# Nanobody design against a 16S rRNA aminocarboxypropyltransferase

A phenylalanine one residue from the C-terminus marked the binding site on this target, a 16S rRNA aminocarboxypropyltransferase from an unclassified Thermoplasmatales organism (the sequence may cover only one domain). Every structure and outcome here came from a computer model, and nothing was measured.

Target: MLDADDAIQKPRILFAYLGEDDPTKSTMLKLKRFGLAEKTGMKKISQTLSLTPFADVFVTPADSAIILERGISVIDGSWARIEGIRNLRMRFPRKLPLLVPANPVNFGKPGKLSSVEAIAAALYICGFRSSSTLVLSKFNWGMQFLKVNMEPLEEYSSCSSQEDVTKAESLFF

Starting nanobody: QVQLVESGGGLVQAGGSLRLSCAASGSTIRFAISGWYRQAPGKQRELVAAIKPFGPPEYADSVKGRFTLSRDNAKNTVYLQMNSLKPEDTAVYYCNVERRGEYWGQGTQVTVSS

This is the structural model for those sequences.
Amino acid sequence: MLDADDAIQKPRILFAYLGEDDPTKSTMLKLKRFGLAEKTGMKKISQTLSLTPFADVFVTPADSAIILERGISVIDGSWARIEGIRNLRMRFPRKLPLLVPANPVNFGKPGKLSSVEAIAAALYICGFRSSSTLVLSKFNWGMQFLKVNMEPLEEYSSCSSQEDVTKAESLFF
Amino acid sequence: QVQLVESGGGLVQAGGSLRLSCAASGSTIRFAISGWYRQAPGKQRELVAAIKPFGPPEYADSVKGRFTLSRDNAKNTVYLQMNSLKPEDTAVYYCNVERRGEYWGQGTQVTVSS
């Protein structure tokens, strides 16, 4: 018997792992160990809402339907390996507006988000707050990411156009 | 209700220094655009310096290298250190905070004598 909370939907989180020197530092492999993300190939990634450095379109709340239908994904790997896939076509490629990372590698360097931070930000912007908080909860710095970015994330989650996102970003960066 | 209290203005000789302070109450400035404007008699109010929550300070060309904007989030205060002051810096200086609305201080007079 389903209760009144059955309308809460949890989007699928996927990633393509292109490898890096130390896989124990991959935030997405850690999420996979917790059962919160699925490792998959680039063909399936291309059919999801994909967070990619090559995208021209910001994530907005309007993307929530695509995320629910197809899942959200990120490409996880070294810059050299990501560059080798520049020409692969994605059906729904997206980028994030500027945010402040809390991960220890890039702390405080705007735009240098870890994969889990990127996923959590997109989920937050699109209204999947519980999923965003859950994935971040697996990292001791994860809640700090939300604290530092609370106001930017609130502004981005209220945007309805690409111009709105640019304007919201300029309030903070 | 955001309130801004400015201090640190006054009379100083050319070449001297002053430090302006703007203490905010009623809301945190951590996520606000904060800064200083100035208005000389007969002129329009102009931007002197501003800082966004996660960006570097920006300065008017006329004050670059002489003025330094800083912010202390724990004290909810923004500062303008003004060095190498010139008579043309004479103006009323206004603190400005913008977050879901614009808030202004009452202004503090800075007078630079030759």

Numbering is sequential along each chain and follows no antibody scheme. Residues numbered 147 and above belong to the target, and lower numbers belong to the binder unless marked.

That phenylalanine, F172, lay near two acidic helix residues, E151 and E155. At the start, the binder's F31 (CDR1), K52, P53, F54 (CDR2) and R99 (CDR3) all packed against it, while R99 and R100 formed salt bridges with both glutamates. Each trial was compared with the parent, the best design up to that point.

Trial 1. R30K+F54Y+R100L ranked far worse. In the parent, R30 (CDR1) grazed V148, and F54 sat among the target's V100, V148, P152, F172 and F173. The variant could not be placed reliably on the target. A hydroxyl in that hydrophobic patch or the loss of R100's charge could have been responsible.

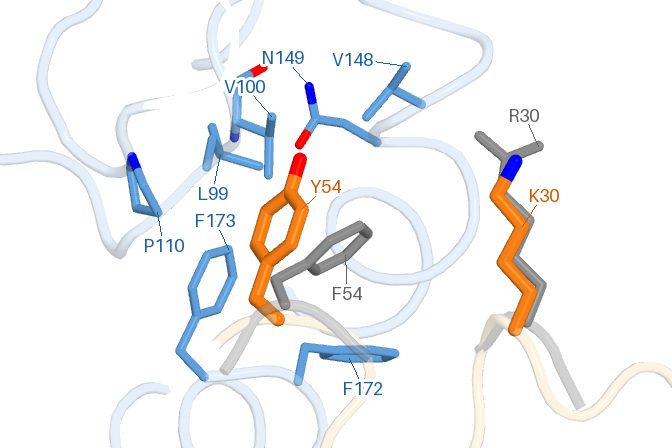
F54Y and R30K overlaid on the parent's pose near the target's V100, V148, F172 and F173, with old side chains gray, new ones orange and target residues blue. Here and below, any dashes link polar atoms that lie close in one sampled model; the text follows the consensus of the predictions, so the two can differ.

Trial 2. I29H+P53I+R99Y was predicted to bind better and became the parent. Y99 traded arginine's salt bridges for packing on E151, E155 and F172 and a hydrogen bond to E155. I53 lay against F172 as proline had, and H29 (CDR1) just reached E151. Contacts also shifted nearby: F31 left E151 and P152, and R100 lost its bridge to E151, while R30 engaged E151 and the V148 backbone. The gain may have come from this rearrangement as a whole.

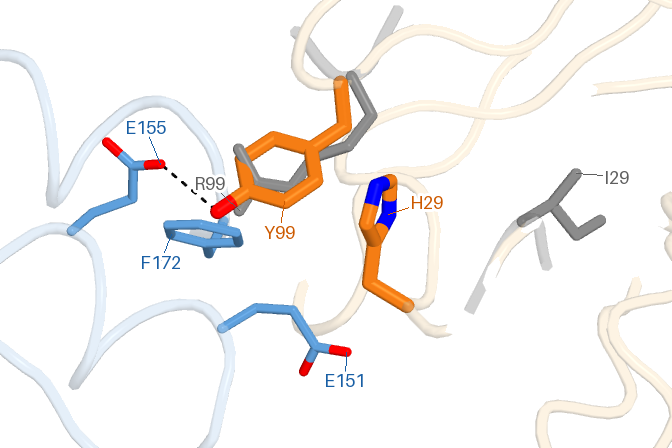
R99Y and I29H beside the target's E151, E155 and F172.

Trial 3. R30I+I53L+Y99R was expected to be a much weaker binder. No dependable pose emerged. Isoleucine could not reproduce R30's salt bridge to E151 or its side-chain hydrogen bond to V148. Arginine had been accommodated at 99 in the starting design, but restoring it did not offset the other mutations.

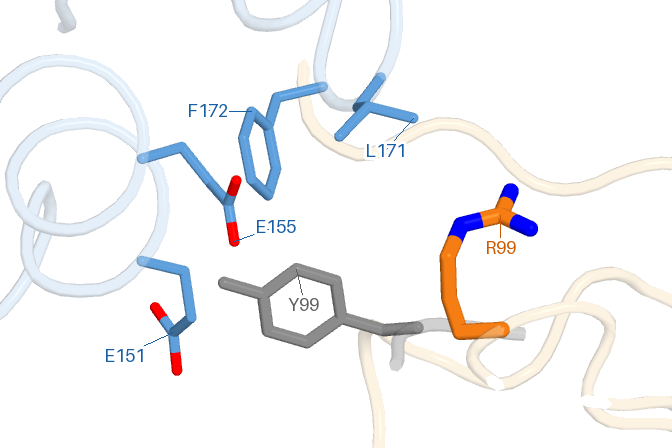
Y99R overlaid on the parent's pose near the target's E151, E155, L171 and F172.

Trial 4. With I33E+P56G+E98R, the modelled interface improved, and all three mutations were carried forward. I33 (CDR1) had only brushed L171, and none of the new residues at 33, 56 (CDR2) or 98 (CDR3) touched the target consistently. K52 also lost its packing on F173. The contacts did not explain the gain, though a change in loop shape was possible.

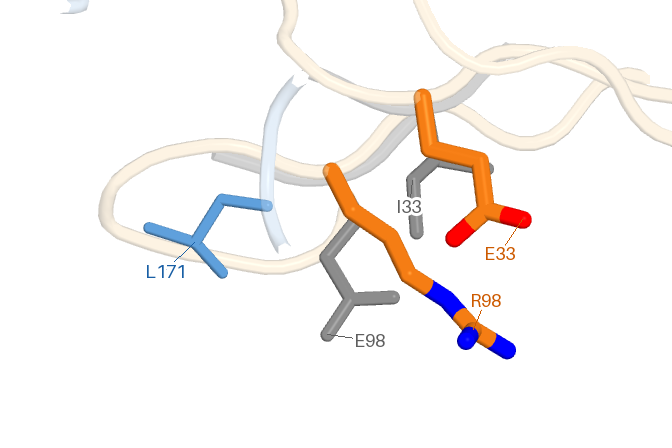
I33E and E98R with the target's L171.

Trial 5. R30W was predicted to bind far more weakly. Tryptophan still packed on E151, but the salt bridge and the hydrogen bonds to V148 and E151 disappeared. As a lone mutation, it suggested that position 30 needed arginine's charge and hydrogen bonding, for which a large ring was no substitute.

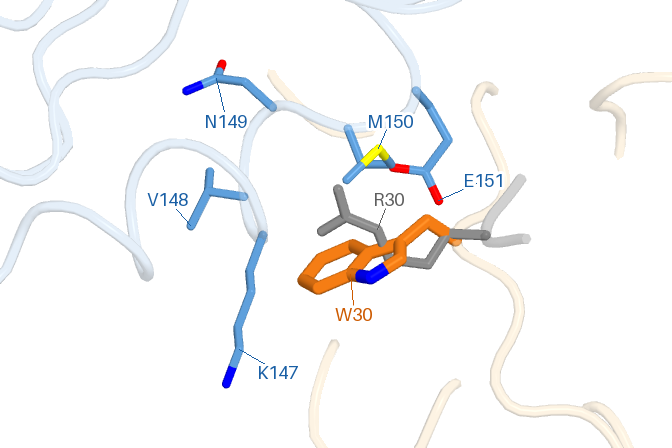
R30W beside the target's K147 to E151.

Trial 6. R30Y+K52V+R100T ranked far below the parent. The model found no convincing arrangement for the complex. Three positive side chains had gone at once: R30 and R100, which paired with E151 and E155, and K52, which hydrogen-bonded to the S170 backbone. Losing so much charge probably suited this acidic surface poorly.

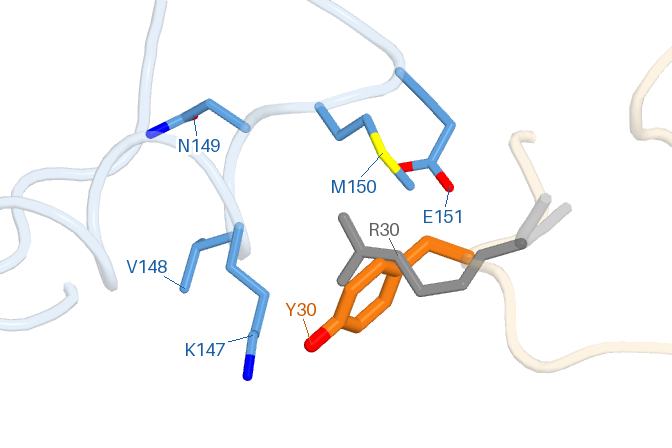
R30Y overlaid on the parent's pose beside the target's K147 to E151.

Trial 7. H29Q+R30Y+K52R was predicted to bind much worse. H29 had by now settled against E151, but the variant's placement was too uncertain to assign new contacts. Arginine preserved the charge at 52 with a bulkier tip. Removing R30 was a plausible cause, although the other mutations may have contributed.

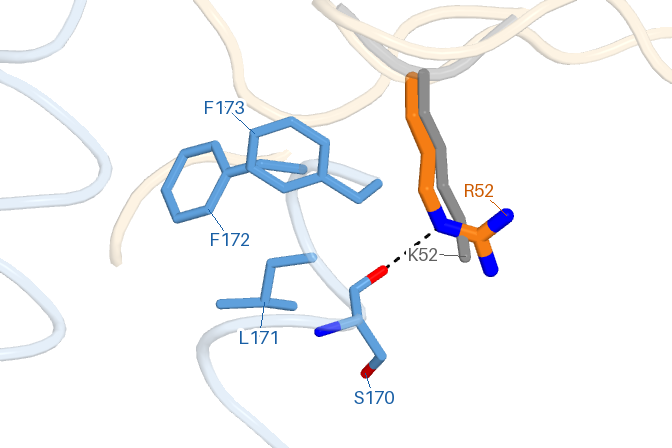
K52R beside the target's S170, L171, F172 and F173.

Trial 8. For R30L+K52R+Y99N, the modelled interface deteriorated sharply. The binder again had no well-defined position. Leucine offered E151 no charge, and asparagine lacked the ring that Y99 had laid across E151, E155 and F172, so both residues gripping E151 were probably compromised.

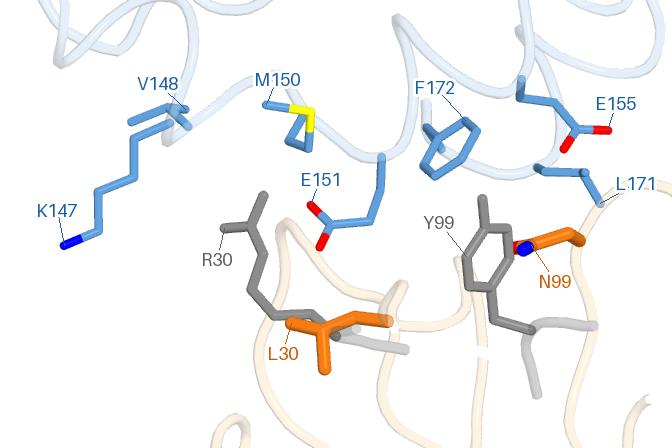
R30L and Y99N near the target's V148, E151, E155 and F172.

Trial 9. H29G+I53V+Y99H was expected to be a far weaker binder. V53 still packed on F172, but G29 hardly reached E151. H99 retained only the packing on E151, giving up E155 and F172. R30 also stopped packing on E151, while K52 regained F173. The smaller side chains seemed to cover the site less completely, with histidine apparently too short to span it as tyrosine did.

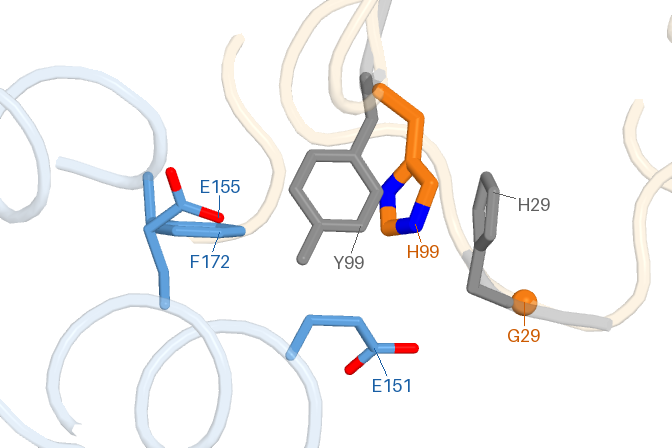
Y99H and H29G beside the target's E151, E155 and F172.

Trial 10. R30G+I53S+Y99V ranked much worse. No trustworthy pose was obtained. All three side chains shrank, which would be expected to remove R30's polar contacts, Y99's hydrogen bond to E155 and much of the hydrophobic cover on F172.

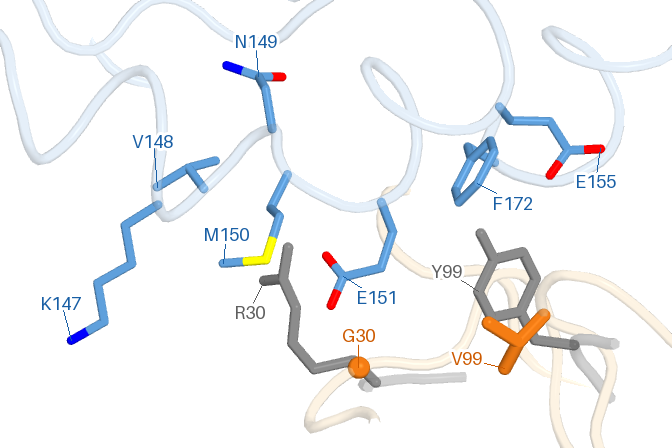
R30G and Y99V near the target's V148, E151, E155 and F172.

Trial 11. H29L+E33S+Y99R was predicted to bind much more weakly. R30 was retained, yet the model could not settle on a binding mode. E33 had made no lasting target contact, so the direct changes were to H29 and Y99, both of which had packed on E151. Arginine at 99 may have fitted the rearranged interface less well than the original one.

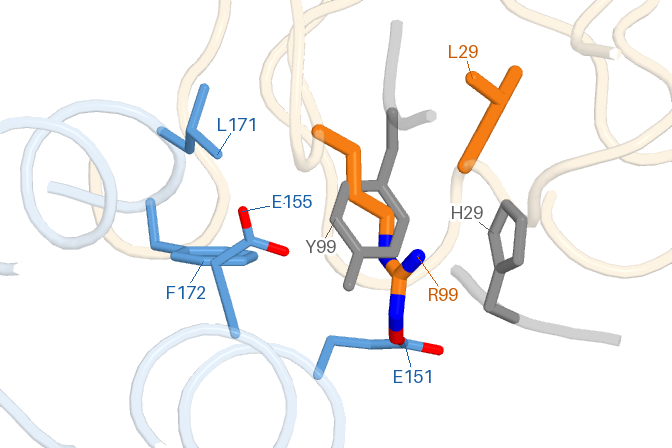
Y99R and H29L near the target's E151, E155, L171 and F172.

Trial 12. R30K+I53M+G55R was predicted to bind worse than the parent. K30 kept the salt bridge, packing and backbone hydrogen bond with E151, but its other hydrogen bond moved from the V148 backbone to that of K147. M53 packed on E151 as well as F172. Where G55 (CDR2) had skimmed F172, arginine packed on F173 and hydrogen-bonded to its backbone. These added contacts left the decline unexplained, though lysine's preserved charge may have limited it.

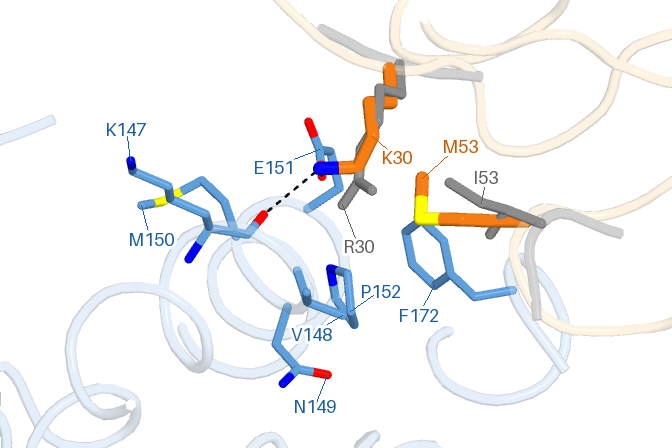
R30K and I53M near the target's K147, V148, E151 and F172.

Trial 13. With F54W+Y99R+R100N, the modelled interface deteriorated greatly. The variant's docking was unreliable. F54 had filled the hydrophobic patch and formed a backbone-to-backbone hydrogen bond with F172, and tryptophan may have been too large there. However, Y99's ring and R100's salt bridge to E155 were removed too, so the cause could not be isolated.

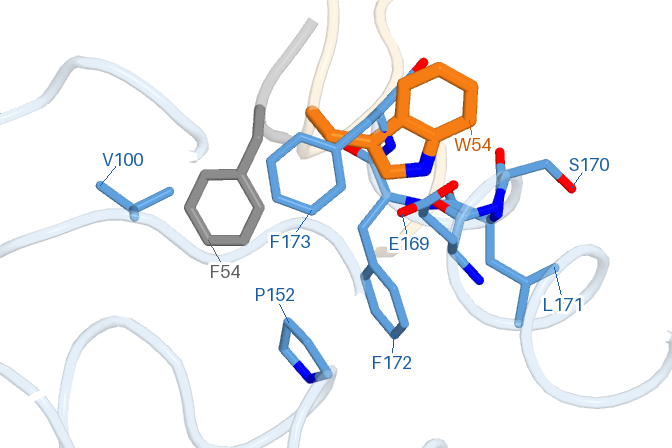
F54W overlaid on the parent's pose near the target's V100, P152, F172 and F173.

Trial 14. S34M was expected to be a stronger binder and became the parent. Neither serine nor methionine at this CDR1 position made a steady contact with the target. The benefit was therefore presumably indirect, perhaps from the longer, hydrophobic side chain packing within the nanobody and supporting the loop.

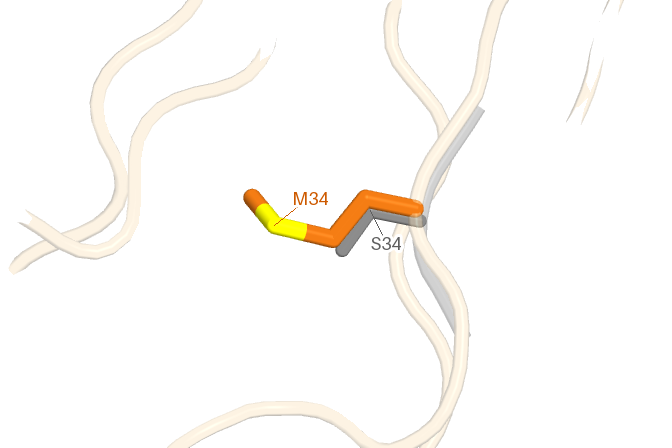
S34M, with no target residue near enough to be drawn.

Trial 15. A32Y was predicted to bind far worse. A32 (CDR1) had packed against L171 and F172. Tyrosine kept those contacts and added E151, but Y99 lost its packing on both glutamates and its hydrogen bond to E155. The new ring appeared to crowd Y99 out of place, in a space better suited to a methyl group.

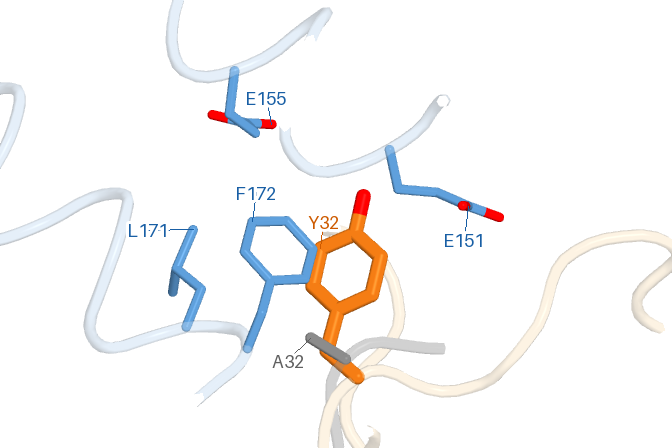
A32Y beside the target's E151, E155, L171 and F172.

Trial 16. I53Y ranked far worse. Tyrosine packed on F172 as isoleucine had and added a hydrogen bond to E151, while R30 gained one to the K147 backbone. The contacts did not account for the drop. The bulky ring may have disturbed R30's fit, and the extra hydrogen bonds brought no predicted benefit overall.

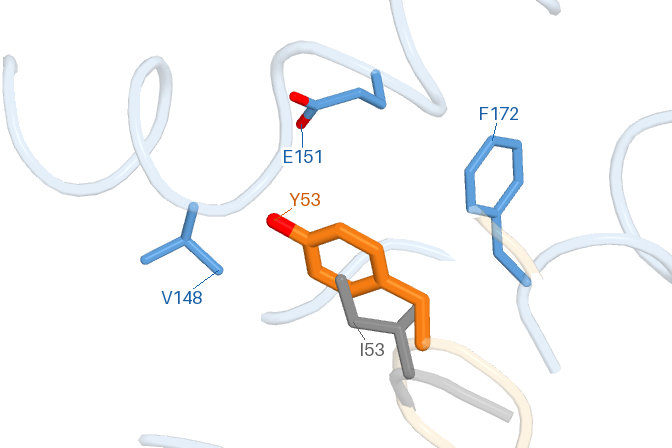
I53Y near the target's V148, E151 and F172.

Trial 17. A32G+G55D+Y99N was expected to be a much weaker binder. D55 picked up packing on F173, but G32 made only glancing contact with L171 and F172. N99 lost E151 and barely reached E155, L171 and F172. The thinner packing around F172 was a likely cause, and a new negative charge near the target's C-terminus may also have hurt.

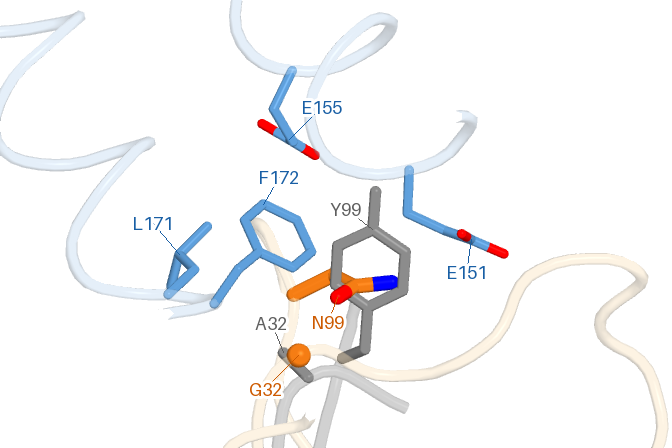
Y99N and A32G near the target's E151, E155, L171 and F172.

The best design came from trial 14 and carried I29H+I33E+S34M+P53I+P56G+E98R+R99Y. It was predicted to bind far better than the starting nanobody, with a confidently modelled interface.

Final nanobody: QVQLVESGGGLVQAGGSLRLSCAASGSTHRFAEMGWYRQAPGKQRELVAAIKIFGGPEYADSVKGRFTLSRDNAKNTVYLQMNSLKPEDTAVYYCNVRYRGEYWGQGTQVTVSS

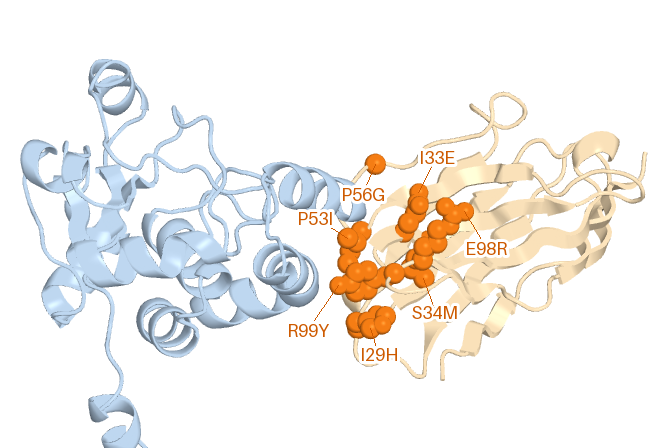
The final complex, with the target pale blue, the binder pale orange and the side chains that differ from the start shown as orange spheres.

The predictions favored a binder that enclosed the target's F172 with closely fitting side chains. These were alanine at 32, isoleucine at 53, tyrosine at 99 and phenylalanine at 54, which also covered the neighboring hydrophobic patch. K52 added packing and a hydrogen bond to the S170 backbone. On the acidic helix, the preferred arrangement had R30 pairing with E151 and the V148 backbone, H29 resting on E151, and R100 and Y99 holding E155. Behind the interface, the model preferred methionine at 34 and the combination of E33, G56 and R98.

The clearest things to avoid, each shown by a single mutation, were tryptophan at 30 and tyrosine at 32 or 53. Every variant that replaced R30, K52, F54, Y99 or R100 also ranked worse. Apart from R30W, those trials combined several mutations, so they supported keeping these residues without showing how much each contributed to predicted binding.